The target is a bacterial tRNA-binding protein.

Target sequence: MAIDFDQFLAVDMRVGRVAAVEEFPQARKPAWKLTIDFGPEIGVKRSSAQITNYGREELEGRLVVAVVNFPPRQIGPSMSEVLCLGASDEEGQIILLEPRSDVPLGARVE

Starting antibody Fv, numbered sequentially along each chain: VH: QVQLQQSGAELSKPGASVKMSCKASGYTFTDYDMHWIKQRPGQGLEWIGYIIPENGKTEYNQNFKDKATLTADKSSSTAYMELSSLTSEDSAVYYCARIDDDSSYWGQGTTLTVSS VL: DIQLTQSPSSLAVSAGDNVTMSCKSSQSLFDLEYKDDALAWYQQKPGQSPKLLIYWASFRQSGVPDRFTGSGSGTDFTLTISRVQVEDLAIYYCHQFLMGHTFGGGTKLEIK

Predicted complex (target, then binder):
Amino acid sequence: MAIDFDQFLAVDMRVGRVAAVEEFPQARKPAWKLTIDFGPEIGVKRSSAQITNYGREELEGRLVVAVVNFPPRQIGPSMSEVLCLGASDEEGQIILLEPRSDVPLGARVE
Amino acid sequence: QVQLQQSGAELSKPGASVKMSCKASGYTFTDYDMHWIKQRPGQGLEWIGYIIPENGKTEYNQNFKDKATLTADKSSSTAYMELSSLTSEDSAVYYCARIDDDSSYWGQGTTLTVSS
Amino acid sequence: DIQLTQSPSSLAVSAGDNVTMSCKSSQSLFDLEYKDDALAWYQQKPGQSPKLLIYWASFRQSGVPDRFTGSGSGTDFTLTISRVQVEDLAIYYCHQFLMGHTFGGGTKLEIK
Repeated sequence: MAIDFDQFLAVDMRVGRVAAVEEFPQARKPAWKLTIDFGPEIGVKRSSAQITNYGREELEGRLVVAVVNFPPRQIGPSMSEVLCLGASDEEGQIILLEPRSDVPLGARVE
Repeated sequence: QVQLQQSGAELSKPGASVKMSCKASGYTFTDYDMHWIKQRPGQGLEWIGYIIPENGKTEYNQNFKDKATLTADKSSSTAYMELSSLTSEDSAVYYCARIDDDSSYWGQGTTLTVSS
Repeated sequence: DIQLTQSPSSLAVSAGDNVTMSCKSSQSLFDLEYKDDALAWYQQKPGQSPKLLIYWASFRQSGVPDRFTGSGSGTDFTLTISRVQVEDLAIYYCHQFLMGHTFGGGTKLEIK
């Protein structure tokens, strides 16, 4: 089904940088608790992300693309505020999207 | 043990306001949002909204944006809901609930009766 | 907004029967992040608060008898109660938590 351009614009996708990665043993499925910096306008957001195929060192400092305008959701004792975007590889692992080159934090994906 | 203790039954007149409470214990109050749900007599469950006690942010069902106001007091681990401009349609049992992806805990309900 | 439609609105059965009830969503409840459907089932016995039975469409909450089974995906979900017992007299609600929160209208189960 084709979409309208307004539907595309309604999805607010931004570039952020992973500032912290914490263990999330309370999660039902293996996940990290991420703290992601989207720059001064959007600020710092949290995500519970099922991307433990990445190690902590691989994630810290990494640029990610996330949808920032979903309502927060309660996942165990954590509020998940953004959805980090990725695609599944042939083995079903989530491969994160990122810019090929540096862009300002908070840059809107267009 | 997670417990949500709600305030007692309320009898109100049309046009008034009422504020009810939900005291949480047995968990870290600021780790979870607090939901409120309406159930009219013989009717189903209707989600009103939630509050995030950590920062006071709220989300409301559109039908309740002009009816309900949610607040929380971190120091007493208590969530509050105020209902304004009461009508007979507001007569219901109101639940507070802690809901996450794999568990939920509900208060005992507060019955509100609005009569002329 | 996501709408949930439950059917039937009520039914009456004999103890020992198997029952099935339906919850249909106006849009898919599949969560791309968690790879599960964001759908729960609640039981509300007379005079009591709702109790969570099934979470993420098919996972049974601790303490819930295995005669309660959640199934389905996308937009179509089913709660099945095998060998219904007298204490299963309740209203059953589905609940979505993908985008905001919505409860279905309920299915009232009576035991003859």

All structures and binding effects described here are computed predictions rather than measurements.

If light-chain F97E is made, the binder is predicted to bind the target about equally well. F97, in CDR-L3, only grazes target R73, and glutamate makes a backbone hydrogen bond to it. No salt bridge appears, so the new charge seems to go unused. The starting design remains the template, the best design so far and the basis for the next step.

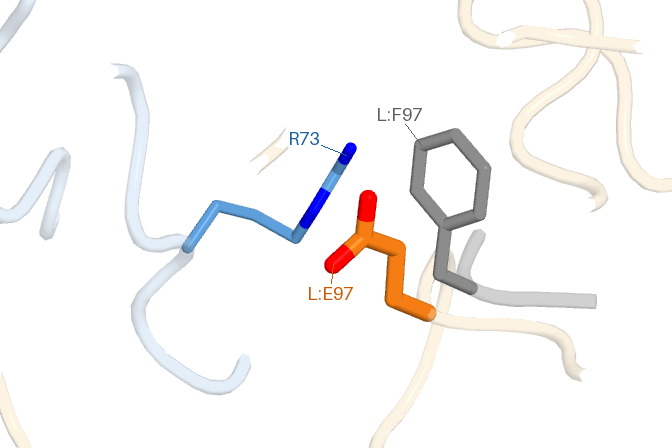
Light-chain F97E beside target R73, with the old side chain gray, the new one orange and target residues blue. Throughout, dashed lines are the polar contacts of just the one model drawn; a bond that most other predictions lack is treated as absent in the text.

The light-chain F59Q change is predicted to be neutral for binding. F59, in CDR-L2, lies at the edge of target R28, and glutamine makes no lasting contact. So light a touch apparently contributes little, and the template keeps F59.

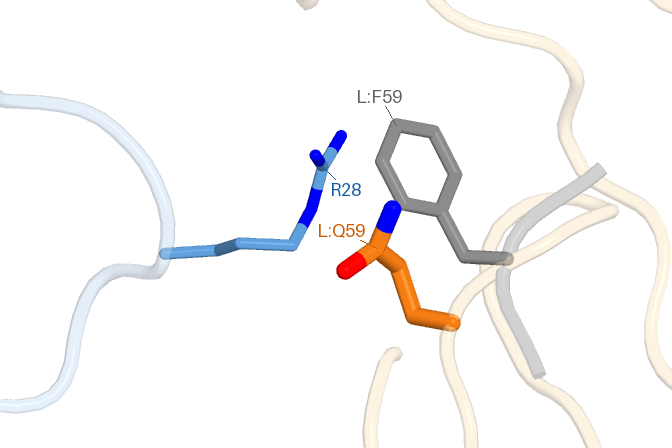
Light-chain F59Q near target R28.

Light-chain G100Y appears beneficial to predicted binding. Glycine at this CDR-L3 position has no steady contact with the target, whereas tyrosine packs against target P71. Aromatic rings sit well against proline, and the added contact probably explains the gain. Y100 enters the template.

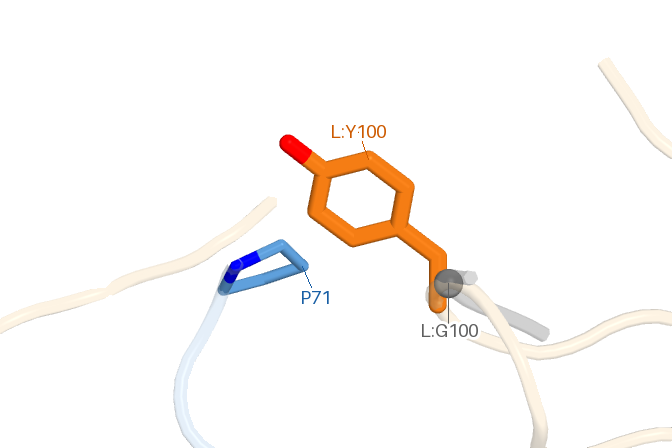
Light-chain G100Y beside target P71.

If light-chain K35R is made, the binder is expected to bind about as well as before. In CDR-L1, lysine brushes target K29 and I94. Arginine packs against I94 and hydrogen-bonds to target S88 and the G92 backbone, with a backbone hydrogen bond to K29 as well. These extra contacts bring no clear advantage, and K35 stays.

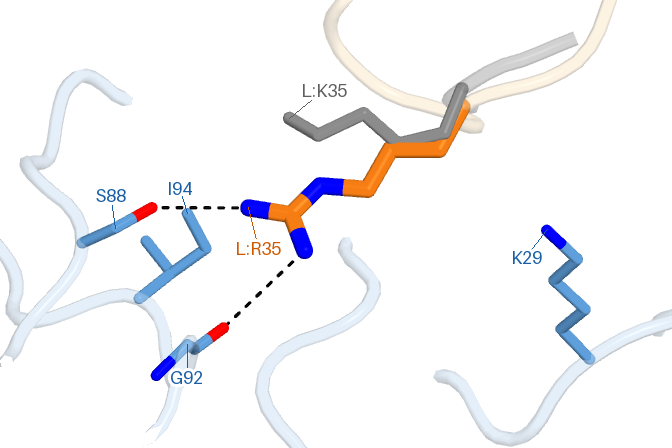
Light-chain K35R with target K29, S88, G92 and I94.

The heavy-chain D100S change helps modelled binding. Both residues pack against target Q74 from CDR-H3, but new contacts form elsewhere. Heavy-chain E59 meets target P71, heavy-chain D101 forms a salt bridge with target R28, and light-chain F97 gains a backbone hydrogen bond to target R73. Removing an unpaired charge from a run of aspartates may let the loop settle more comfortably. S100 is carried forward.

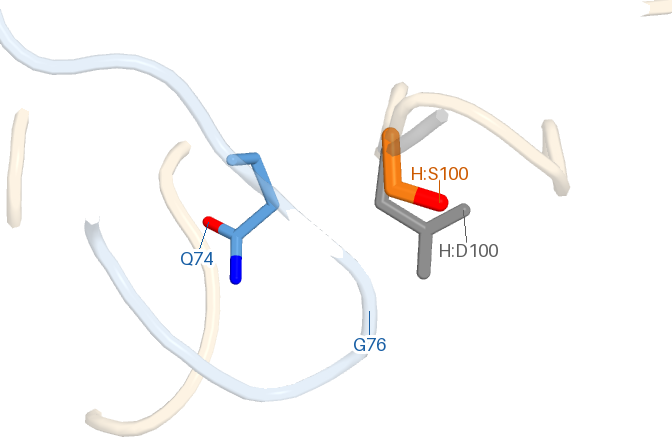
Heavy-chain D100S near target Q74 and G76.

Heavy-chain Y32P appears detrimental to predicted binding. The CDR-H1 tyrosine lies against target Q74, G76 and P77, while proline only skims Q74 and M79. Heavy-chain D31 loses its backbone hydrogen bond to Q74, and heavy-chain Y50 and E59 lose their hold on target P72 and P71. Proline likely both removes a broad packing surface and distorts the loop. The template retains Y32.

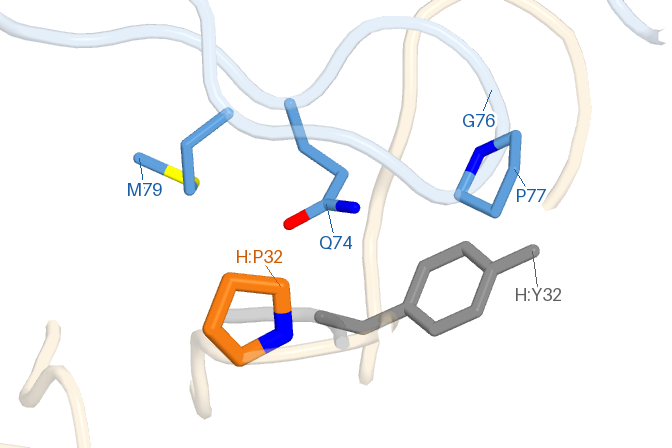
Heavy-chain Y32P with target Q74, G76, P77 and M79.

If light-chain K35R is made in the present template, the binder is again predicted to bind about equally well. Arginine replaces faint contacts with hydrogen bonds to target S88 and the G92 backbone. Meanwhile, heavy-chain D101 loses its salt bridge to target R28, and light-chain Y34 its backbone hydrogen bond to target K29. Gains and losses may cancel, and the change is not kept.

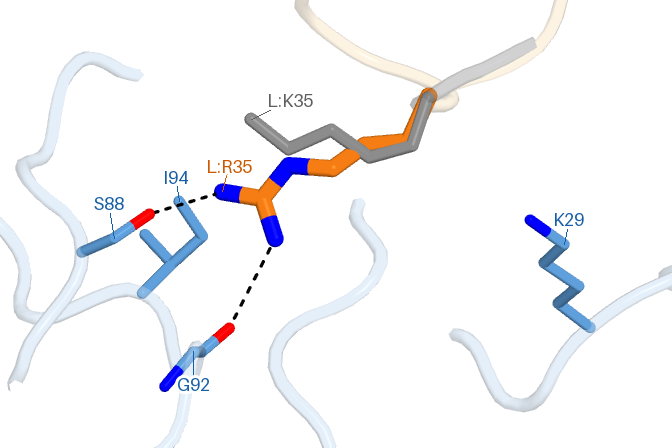
Light-chain K35R among target K29, S88, G92 and I94.

The light-chain Y34F change is neutral for computed binding. This CDR-L1 tyrosine hydrogen-bonds to target S48 and K29 and packs against Q50, R73 and I75. Phenylalanine, lacking the hydroxyl, packs against S48, Q50 and I75 without those bonds, and the salt bridge from heavy-chain D101 to target R28 also disappears. The hydroxyl thus seems dispensable, though the template is unchanged.

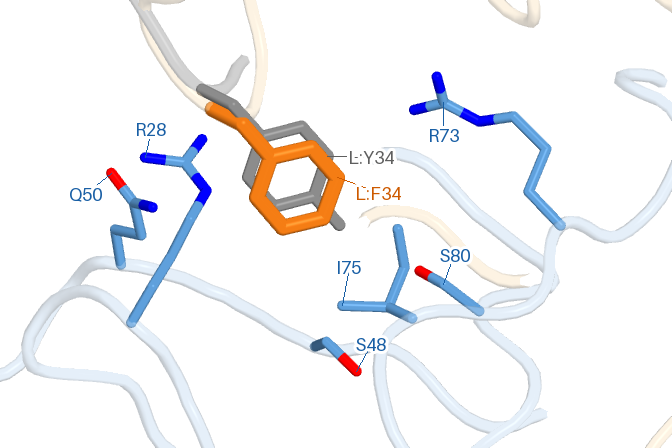
Light-chain Y34F with target R28, S48, Q50, R73, I75 and S80.

Heavy-chain D102E together with light-chain Y34V/K35R appears beneficial to predicted binding. In CDR-H3, D102 scarcely reaches target G76, but the longer glutamate packs against target R28 and takes over the salt bridge from heavy-chain D101. Light-chain V34 still packs against target I75 and makes a backbone hydrogen bond to Q50, while light-chain R35 makes one to target K29.

Light-chain E33 now leaves target L83 and hydrogen-bonds to S48 and S80, perhaps using room vacated by the tyrosine. Heavy-chain Y32 loses contact with target G76. K35R alone was neutral, which hints that the other changes matter, but none can be credited individually. All three enter the template.

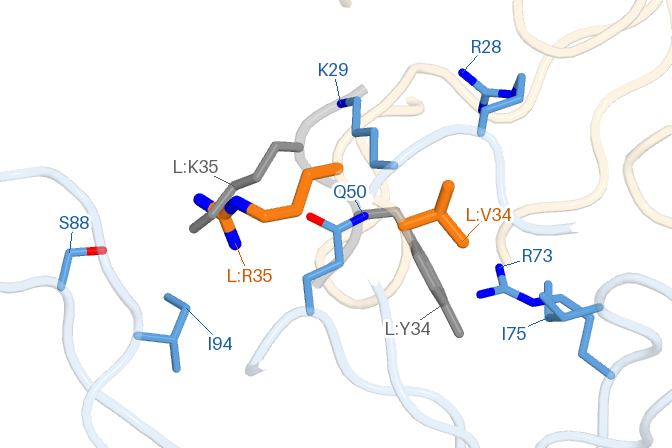
Light-chain Y34V/K35R with target R28, K29, Q50, R73, I75, S88 and I94.

If light-chain D31K is made, the binder is predicted to bind far worse. D31, in CDR-L1, forms a salt bridge with target R73. The lysine variant yields no reliable bound structure, so its contacts cannot be read, but placing a positive charge beside arginine plausibly turns attraction into repulsion. D31 stays.

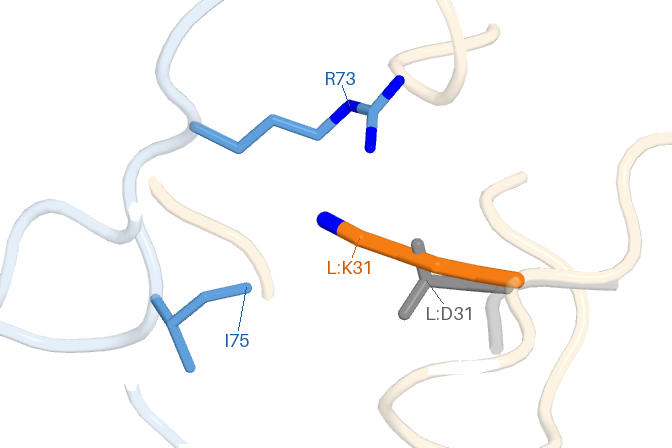
Light-chain D31K near target R73 and I75.

The combination of heavy-chain D31W and light-chain F97K/Y100M greatly hurts modelled binding. Heavy-chain W31 preserves the backbone hydrogen bond to target Q74, and light-chain M100 still packs against target P71. Light-chain K97, however, loses the backbone hydrogen bond to target R73 and brings a positive charge near it. Heavy-chain S100 and D101 also lose their packing and backbone pairing with Q74, which new packing by light-chain E33 and M99 evidently cannot offset. No single change can be blamed, and all are discarded.

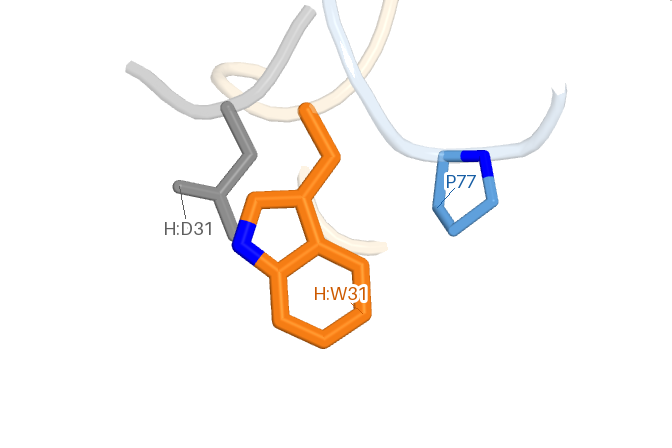
Heavy-chain D31W near target P77.

Light-chain Y55F appears inconsequential for predicted binding. This framework residue makes only glancing contact with target R28, with or without its hydroxyl. The template keeps Y55.

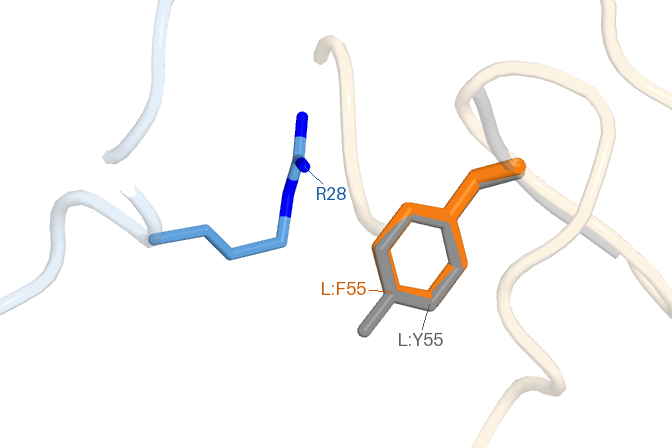
Light-chain Y55F beside target R28.

If heavy-chain S100N is made, the binder is expected to bind about equally well. Asparagine keeps the packing against target Q74 and adds packing and a hydrogen bond to the G76 backbone. Since it resembles the original aspartate in size yet performs like serine, the earlier gain probably came from removing charge. S100 remains.

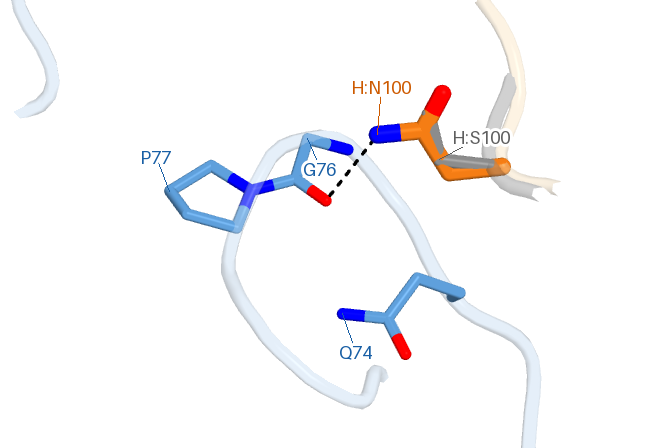
Heavy-chain S100N with target Q74, G76 and P77.

The combination of heavy-chain Y50W and light-chain D31A/D36L severely hurts computed binding. In CDR-H2, tryptophan packs against target P72 but lacks the tyrosine's hydrogen bond to its backbone, and heavy-chain I52 and E59 slip off P72 and P71. In CDR-L1, A31 gives up the salt bridge to target R73, and L36 those to target R28 and K29. Losing these charge pairs is a likely cause, consistent with light-chain D31K, although the changes are not separated. The template stands.

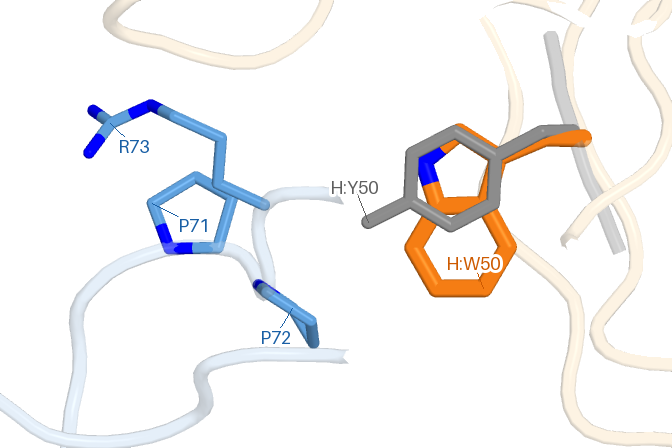
Heavy-chain Y50W with target P71, P72 and R73.

Light-chain V34W appears detrimental to predicted binding. Tryptophan spreads beyond target Q50 and I75 onto A27, R28, K29 and A31, but light-chain E33 loses its hydrogen bonds to target S48 and S80 and returns to L83. The large ring seems to win its contacts by displacing a useful neighbor. V34 is retained.

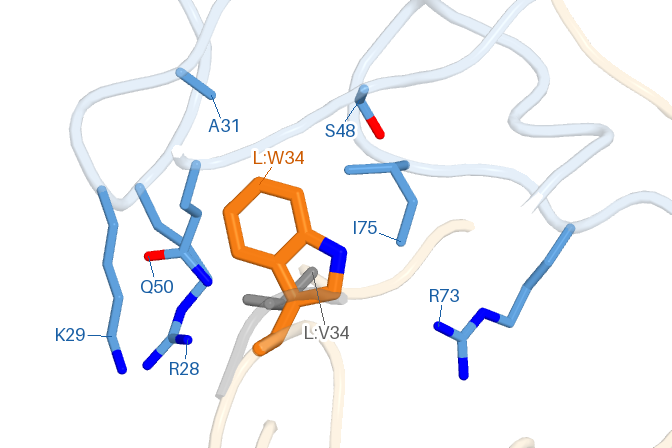
Light-chain V34W with target R28, K29, A31, S48, Q50, R73 and I75.

If light-chain L32P is made, the binder is predicted to bind far worse. The CDR-L1 leucine packs against target L83, which proline hardly reaches. The damage extends to heavy-chain Y50, I52 and E59, which lose contact with target P71 and P72. Proline may reshape the loop and shift the whole binding arrangement. L32 stays.

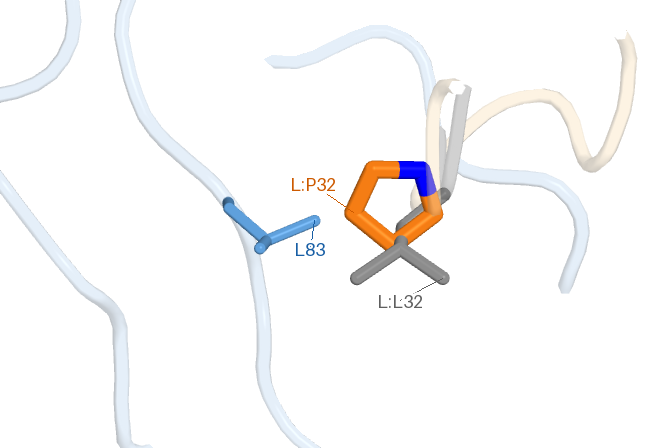
Light-chain L32P beside target L83.

The best design overall carries heavy-chain D100S/D102E and light-chain Y34V/K35R/G100Y. It has a confidently modelled interface and is predicted to bind far better than the starting design.

Final sequence: VH: QVQLQQSGAELSKPGASVKMSCKASGYTFTDYDMHWIKQRPGQGLEWIGYIIPENGKTEYNQNFKDKATLTADKSSSTAYMELSSLTSEDSAVYYCARISDESSYWGQGTTLTVSS VL: DIQLTQSPSSLAVSAGDNVTMSCKSSQSLFDLEVRDDALAWYQQKPGQSPKLLIYWASFRQSGVPDRFTGSGSGTDFTLTISRVQVEDLAIYYCHQFLMYHTFGGGTKLEIK

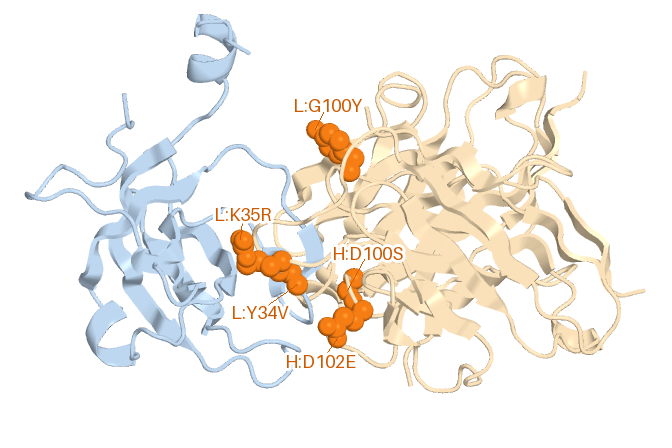
The final complex, with the target pale blue, the binder pale orange and side chains that differ from the start shown as orange spheres.

The predictions favor a binder that meets this target's basic residues with acids: light-chain D31 and E33 at R73, light-chain D36 at R28 and K29, heavy-chain E102 at R28, and heavy-chain E54 at R46. Target Q74 is held by backbone hydrogen bonds from heavy-chain D31, D33 and D101, with a small, uncharged polar residue preferred at heavy-chain position 100. Aromatic and aliphatic side chains cover the nonpolar surfaces, with light-chain Y100 on target P71, heavy-chain Y32 on P77, light-chain L32 on L83 and light-chain V34 on I75.

The predictions disfavor a positive charge at light-chain position 31, proline at position 32 of either chain, and tryptophan at light-chain position 34. Conservative changes at light-chain positions 35 and 55 make little difference, and extra contacts are not in themselves a sign of better predicted binding.